The target is small ubiquitin-related modifier (SUMO): MADEKPKEGVKTENNEHINLKVAGQDGSVVQFKIKRHTPLSKLMKAYCERQGLSMRQIRFRFDGQPINETDTPSQLEMEDEDTIDVFQQQTGGSAL

The starting antibody Fv, numbered sequentially along its heavy (H:) and light (L:) chains, is: VH: EVQLVQSGAEVKKPGASVKVSCKASGYTFEDYNMHWVRQAPGQGLEWIGYIIPDLMLKTYARKFQGRVTMTADTSTSTVYMELSSLRSEDTAVYYCARTLGYDIRSEAYWGQGTLVTVSS VL: DVQVTQSPSSLSASVGDRVTITCRSSQSSLYYDGKETLSWYLHKPGKAPQLLIYEASKRASGVPDRFSGSGSGTDFTLTISSLQPEDFATYYCQQMSPRDYTFGQGTKVEIK

The predicted pose of the binder on its target:
């Protein structure tokens, strides 16, 4: 049976990887190329390792929503060149 | 068994580039990080950087930032390291090395090394 | 930048000797996950380096128990309890921090 949507076949089978950007509050951008079914926790851990950050001190969001440990690019319907935003929790307490 | 087989020796002139390959076998290529380390004659080991093939994430030592590029080809289970603007002090044996485990940072499995000679 | 200094730079020893090599880092090797990010390697001319110790004190698979690692934070020690003929080599520690996986300068262990 032919694929009802040509893009559907490309998304699931012929395009295993997508490019994602992780943007820090400092203006930094780290690029990833990740399989659509890989848990985003792998990306988040690698980002923290590279940046020297604690997972406890930062949060990752896509489209304003927190990324859960088991979420995948496919589950969150991420597209090529999408951006994940990183927010550091303030140390030493809340705003004055 | 884990094996890392590197490309053969290279002789280059100053200002050229070199691209060293490292073909991996005996494990799931995407699951482990690949490091590059070099040793110049009479010198110690020097870390260059690593690539995470599954994420195409690259981390380079500051000394090499801007001159080194690491890539991976999952269809051939091969990692590449390209070093540009070569100088005589880049003469070294270059090693690829895979980490011991998924969550373990240490370089456990090493290629045989590739001698790169940079001479006028 | 992280500075990693080994001591001594070289030593002469006989088969059966106890050998101690120290490694000092300018920054703590303790990572956010509570692991010590310090490793020890053995390197012989013409051969690839061999991992001996990871996470400061854990022996890699197949490494004889005459090799042991100890220490934490900034000061670490590799001990070879009874030196064997195959142990004459150069030993390197490596401290791993973000974007800086620095090797020490090496300690050459030579036959007396």

All structures and binding changes here are computed predictions, not experimental observations.

Is binding impaired by H:K58Y, L:Y32K and L:P98L together? Yes, predicted binding is severely impaired, so the starting design remains the baseline. L:Pro98 originally rests against target Gln51 and Gly52, while H:Lys58 and L:Tyr32 only graze the target. The mutant cannot be placed reliably, so its contacts offer no explanation.

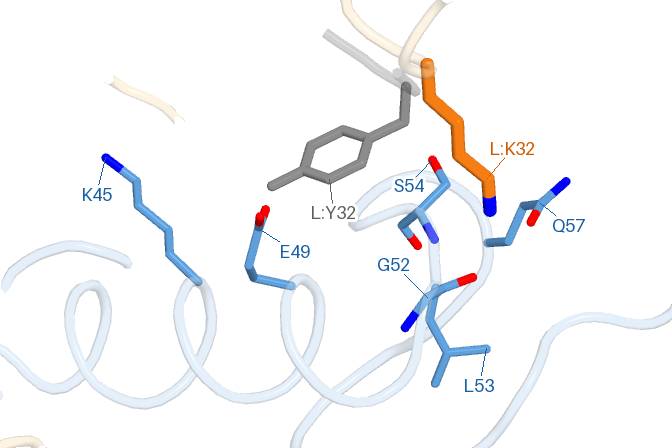
L:Y32K is overlaid on the earlier pose near target Lys45, Glu49 and Leu53, with the old side chain gray, the new one orange and target residues blue. The close-ups each come from a single predicted structure, whose polar contacts are dashed; a bond that most other predictions lack is treated as absent in the text.

Is the mutant with H:E30T, H:T59Y and L:P98K worse at binding than the baseline? Yes, it is predicted to be far worse. The swaps put at risk the salt bridge from H:Glu30 to target Lys35, the hydrogen bond from H:Thr59 to target Arg50, and the packing of L:Pro98. With no trustworthy pose, the blame cannot be divided.

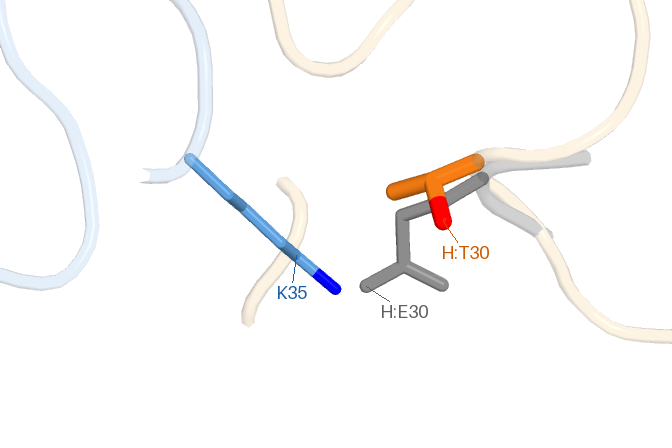
H:E30T is overlaid on the earlier pose beside target Lys35.

How would you describe the impact of L:Y32P on binding? Positive, according to the prediction, and this mutant becomes the baseline. The tyrosine only brushes target Lys45, Glu49 and Leu53, whereas proline settles against Gly52 and Leu53. Its compact, nonpolar ring seems to suit this loop just beyond the target's helix.

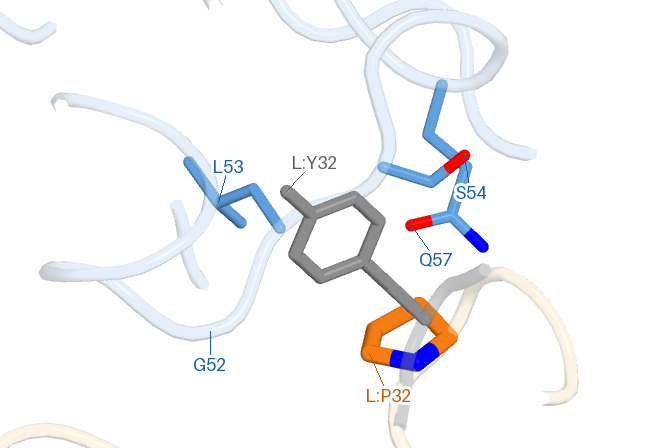
L:Y32P appears near target Gly52 and Leu53, with the old binder overlaid on the new pose.

What do H:L57V and L:Y31H do to affinity for the target? They lower predicted affinity sharply. The shorter H:Val57 keeps target Phe32 but loses Ala46 and Arg50. L:Tyr31 contacts target Glu49 and Gly52 and hydrogen-bonds to the Glu49 backbone; histidine instead bonds to the Leu53 backbone and lies against Ser54. Either rearrangement could be costly.

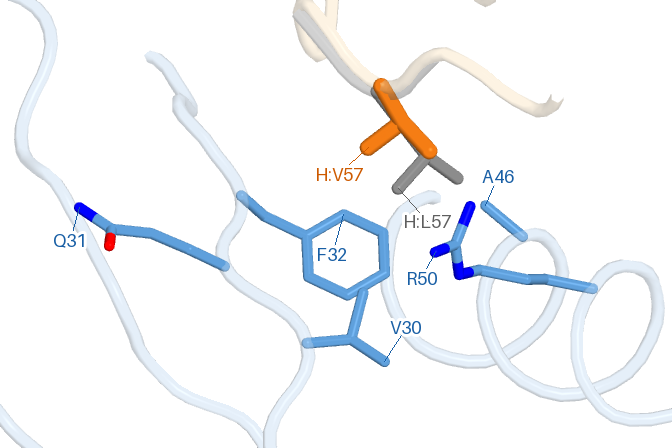
H:L57V is shown with target Phe32, Ala46 and Arg50.

Is the effect of H:L55F on affinity enhancing, neutral or detrimental? Detrimental, in the model. H:Leu55 nestles among target Phe32, Ile34, Lys42 and Leu43, between strand and helix, and shares a backbone hydrogen bond with Lys33. Phenylalanine keeps all this and adds Ala46, but H:Asp54 loses its packing against target Lys42, and H:Leu57 loses Ala46. The larger ring may fit at its neighbors' expense.

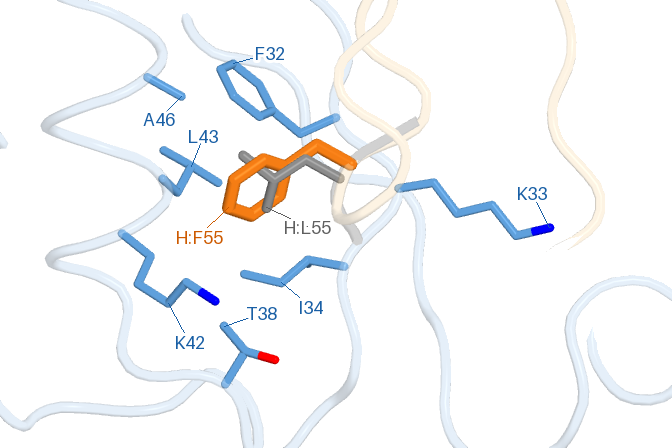
H:L55F sits among target Phe32, Ile34, Lys42, Leu43 and Ala46.

Is binding impaired by H:E30D with H:L55I? Yes, it is predicted to weaken. H:Asp30 preserves a backbone hydrogen bond with target Lys42, while H:Ile55 keeps leucine's contacts except target Leu43. Branching close to the backbone may limit its reach into the groove, although that swap is not tested alone.

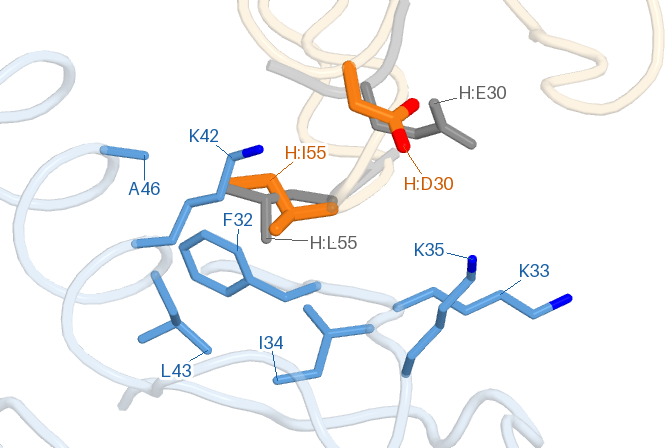
H:L55I and H:E30D are shown with target Phe32, Ile34, Lys42 and Leu43.

Is the L:P32V mutant a worse binder than the baseline? Yes, its computed binding is much worse. Valine still meets target Leu53 but trades Gly52 for Ser54. A small nonpolar side chain is apparently not enough; proline's contact with Gly52, or its restraint of the binder's loop, may matter.

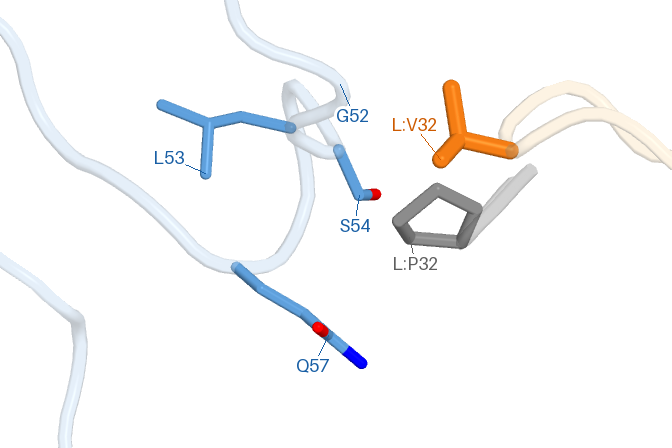
L:P32V is shown beside target Gly52, Leu53 and Ser54.

How would you describe the impact of L:P32G? Strongly negative for predicted binding. Glycine gives up proline's hold on target Gly52 and Leu53 and merely skims Ser54. It has no side chain to bury, and it probably loosens the binder's loop too.

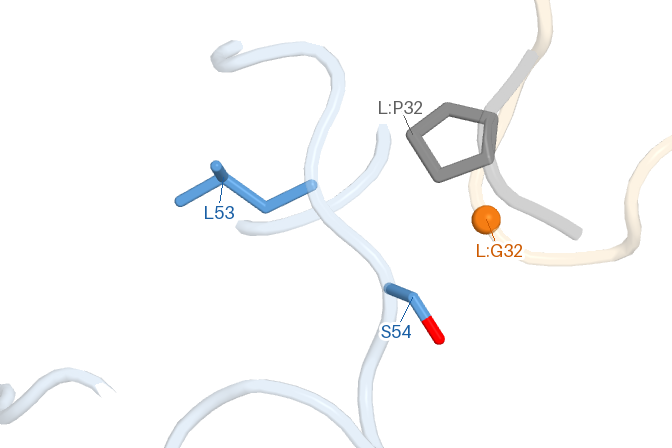
L:P32G appears near target Leu53 and Ser54, with the old binder overlaid on the new pose.

What does L:Y31R do to affinity? It greatly lowers the modelled affinity. Tyrosine lies against target Glu49 and Gly52 and hydrogen-bonds to the Glu49 backbone. Arginine might seem a natural partner for that glutamate, but no dependable pose emerges, suggesting that opposite charge cannot replace the ring's fit.

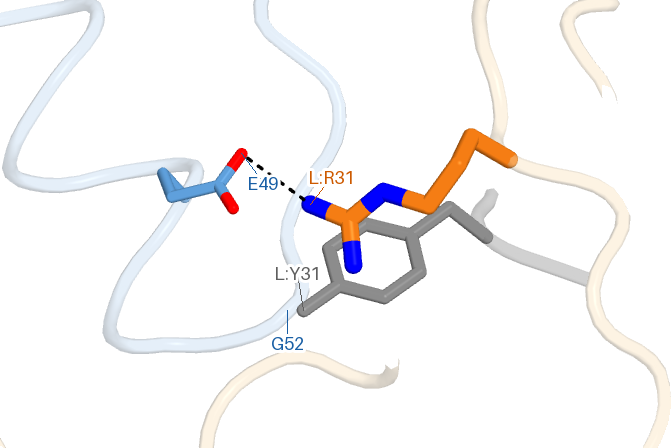
L:Y31R is shown with target Glu49 and Gly52.

Would you classify H:D54E, H:L55F and H:M56E together as enhancing, neutral or detrimental? Enhancing, by prediction, and all three enter the baseline. H:Phe55 again gains target Ala46 as H:Leu57 loses it, but this time H:Glu54 keeps both packing and a salt bridge with target Lys42. H:Glu56 has less contact with target Lys33 than methionine does.

Since H:L55F alone is harmful, one or both companions must make the difference. The longer acid at H:54 may accommodate the ring, or the added negative charge may suit the nearby target lysines.

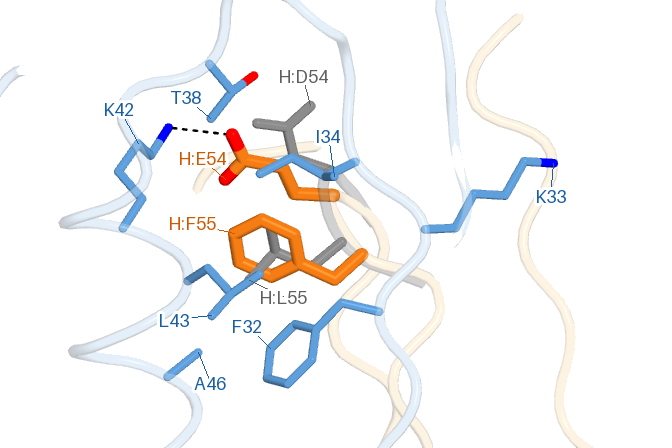
H:L55F and H:D54E are shown with target Phe32, Lys42, Leu43 and Ala46.

Is binding impaired by H:L57V with L:P32F? Not at all; predicted binding is enhanced, and both swaps join the baseline. H:Val57 keeps target Phe32 and exchanges Arg50 for the nonpolar Val30, while L:Phe32 covers target Gly52 and Leu53, dropping a contact with Ser54. H:Lys58 gains a backbone hydrogen bond to target Arg50, though H:Glu54 and L:Tyr31 lose some packing. H:L57V has now appeared in both a losing and a winning mutant, so its company seems to matter.

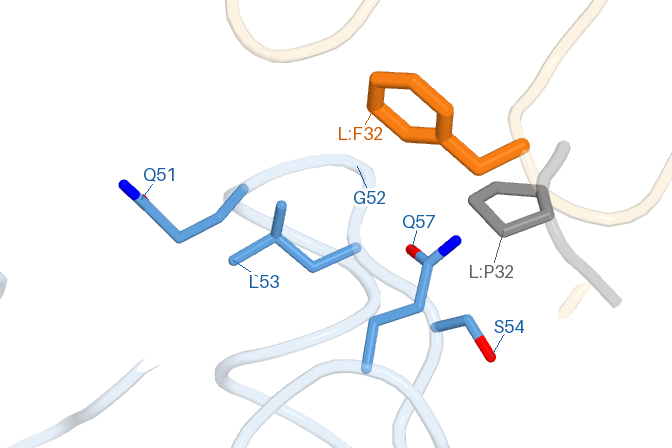
L:P32F is shown beside target Gly52, Leu53 and Ser54.

Is the mutant with H:Y50W, H:F55V and L:R99D worse at binding than the baseline? Yes, far worse in the prediction. H:Trp50 makes fuller contact with target Arg50, and L:Asp99 removes a positive charge near it without forming a lasting contact. However, H:Val55 falls short of target Leu43 and Ala46, and H:Val57 loses target Val30. An underfilled groove may outweigh the gains, which include new packing by H:Ile52 and H:Glu54.

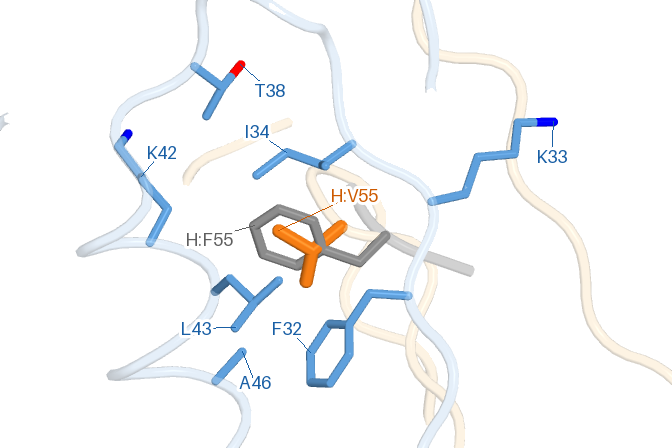
H:F55V is shown with target Phe32, Ile34, Leu43 and Ala46.

How would you describe the combined impact of H:Y50Q, H:V57Y and H:T59D? Very negative for computed binding. H:Tyr57 hydrogen-bonds to target Arg50, H:Asp59 replaces a hydrogen bond to it with a salt bridge, and further bridges form to target Lys33 and Lys35. Lost are the contact with target Val30, the H:Lys58 backbone bond and the light touch of H:Tyr50 on Arg50. The contacts do not readily explain so large a drop, though new polar pairs may fail to repay the cost of shedding water.

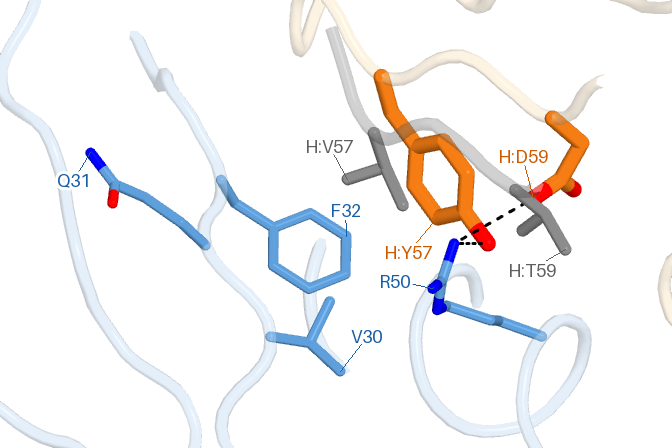
H:V57Y and H:T59D are shown with target Val30, Phe32 and Arg50.

What does H:I52V do to affinity for the target? It is predicted to lower it. Isoleucine only just reaches target Ala46, and valine makes no persistent contact. H:Val57 also loses target Val30, which suggests that H:Ile52 helps to position its own loop.

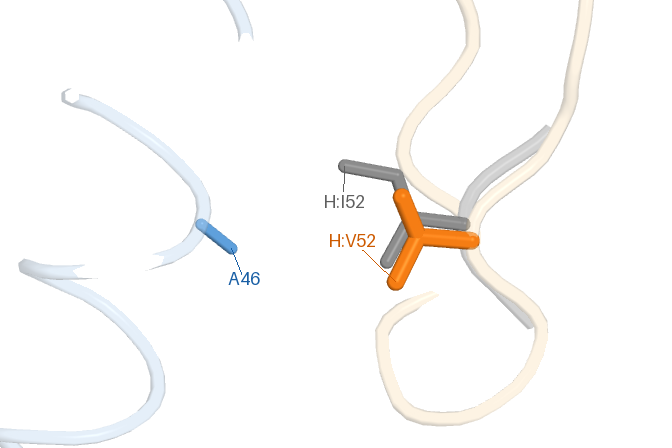
H:I52V is shown near target Ala46.

Are H:F55D, H:D103H and L:P98S together enhancing, neutral or detrimental? Highly detrimental to predicted affinity, with no reliable pose. Aspartate puts a charge where H:Phe55 fills the hydrophobic groove, a plausible cause. Still, the mutant also replaces L:Pro98, which leans on target Gln51 and Gly52, and H:Asp103, which has no stable target contact.

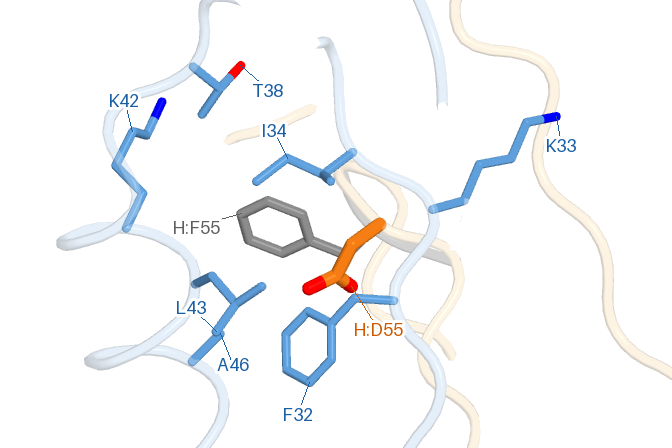
H:F55D is overlaid on the earlier pose among target Phe32, Ile34 and Leu43.

Is binding impaired by H:R105Y with L:F32S? Yes, the model has it badly impaired. H:Tyr105 forfeits arginine's salt bridge to target Glu49, and the small, polar L:Ser32 leaves target Leu53 and hardly meets Gly52. The H:Lys58 bond to target Arg50 also disappears, and new packing there by L:Arg99 apparently cannot compensate.

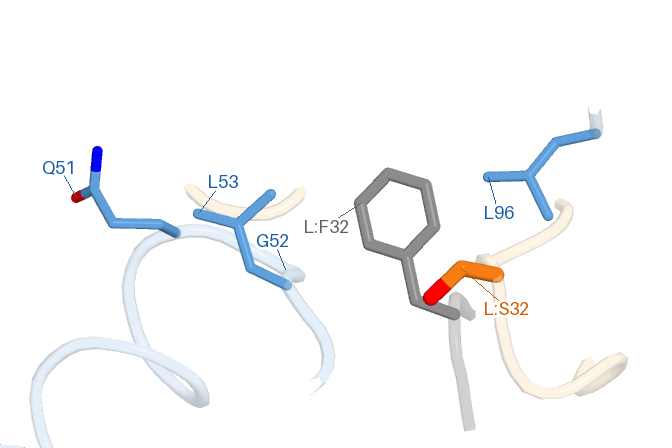
L:F32S is shown beside target Gln51, Gly52 and Leu53.

Does the mutant with H:E54T, H:E56L and L:Y31H bind worse than the baseline? Yes, it is expected to bind far worse. H:Thr54 loses the salt bridge to target Lys42, although H:Leu56 sits more snugly against target Lys33 than glutamate does. L:His31 keeps only a faint contact with target Glu49. The lost bridge is a likely cause, but L:Y31H also features in an earlier losing mutant.

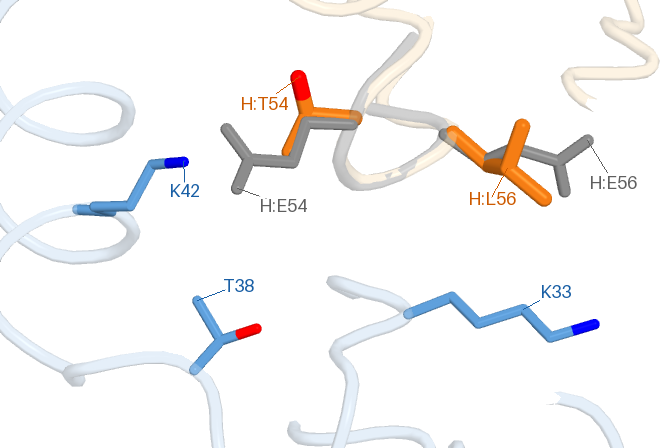
H:E54T and H:E56L are shown with target Lys33, Thr38 and Lys42.

How would you describe the impact of H:F55E on binding? Strongly negative, the prediction says, and no credible pose is found. Phenylalanine lies among target Phe32, Ile34, Lys42, Leu43 and Ala46. This single swap supports the inference that the largely nonpolar groove rejects an acid, even with lysines at its edge.

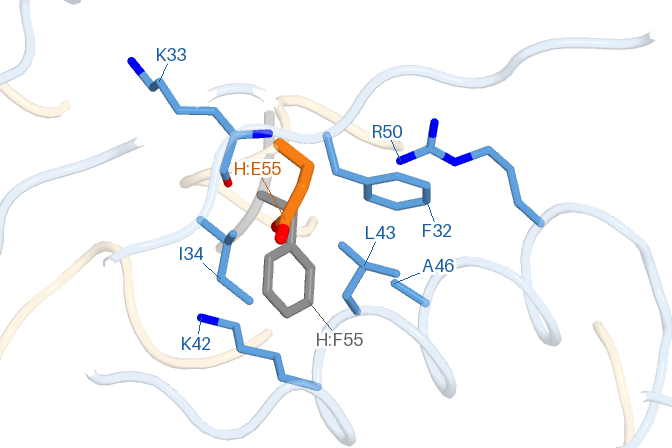
H:F55E is shown with target Phe32, Ile34, Lys42, Leu43 and Ala46.

The best design carries H:D54E, H:L55F, H:M56E, H:L57V and L:Y32F, and is predicted to bind far better than the start, with a confidently modelled interface: VH: EVQLVQSGAEVKKPGASVKVSCKASGYTFEDYNMHWVRQAPGQGLEWIGYIIPEFEVKTYARKFQGRVTMTADTSTSTVYMELSSLRSEDTAVYYCARTLGYDIRSEAYWGQGTLVTVSS VL: DVQVTQSPSSLSASVGDRVTITCRSSQSSLYFDGKETLSWYLHKPGKAPQLLIYEASKRASGVPDRFSGSGSGTDFTLTISSLQPEDFATYYCQQMSPRDYTFGQGTKVEIK

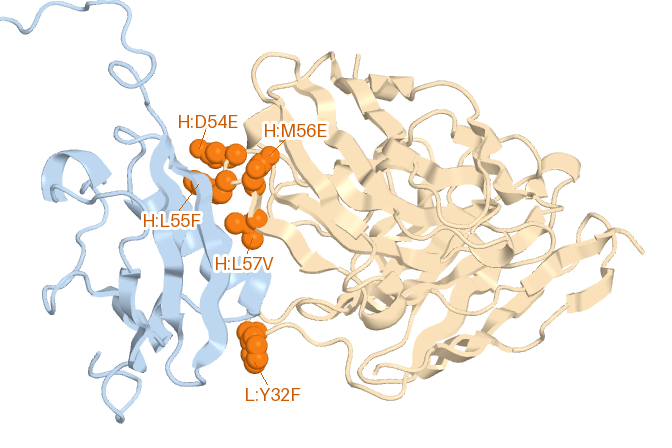
The final complex has the target in pale blue and the binder in pale orange, with side chains that differ from the start as orange spheres.

The predictions favor a binder that fills the groove between the target's strand and helix with a sizeable hydrophobic side chain at H:55, reaching target Leu43 while its backbone pairs with Lys33. Leucine serves, and phenylalanine comes out ahead only alongside H:Glu54 and H:Glu56. Nearby, they favor H:Val57 against target Val30 and Phe32, apparently supported by H:Ile52. On the target's loop, they favor a nonpolar ring at L:32, proline or phenylalanine, covering both Gly52 and Leu53, with L:Tyr31 and L:Pro98 retained.

Around these patches, the favored design pairs an acid at H:54 with target Lys42 and H:Arg105 with target Glu49, lays H:Tyr102 against target Lys45, and hydrogen-bonds to target Arg50 through H:Thr59 and the H:Lys58 backbone, though none of these is tested alone. The predictions disfavor acids or beta-branched residues at H:55, valine, glycine or serine at L:32, arginine at L:31, and extra salt bridges bought at the expense of nonpolar fit.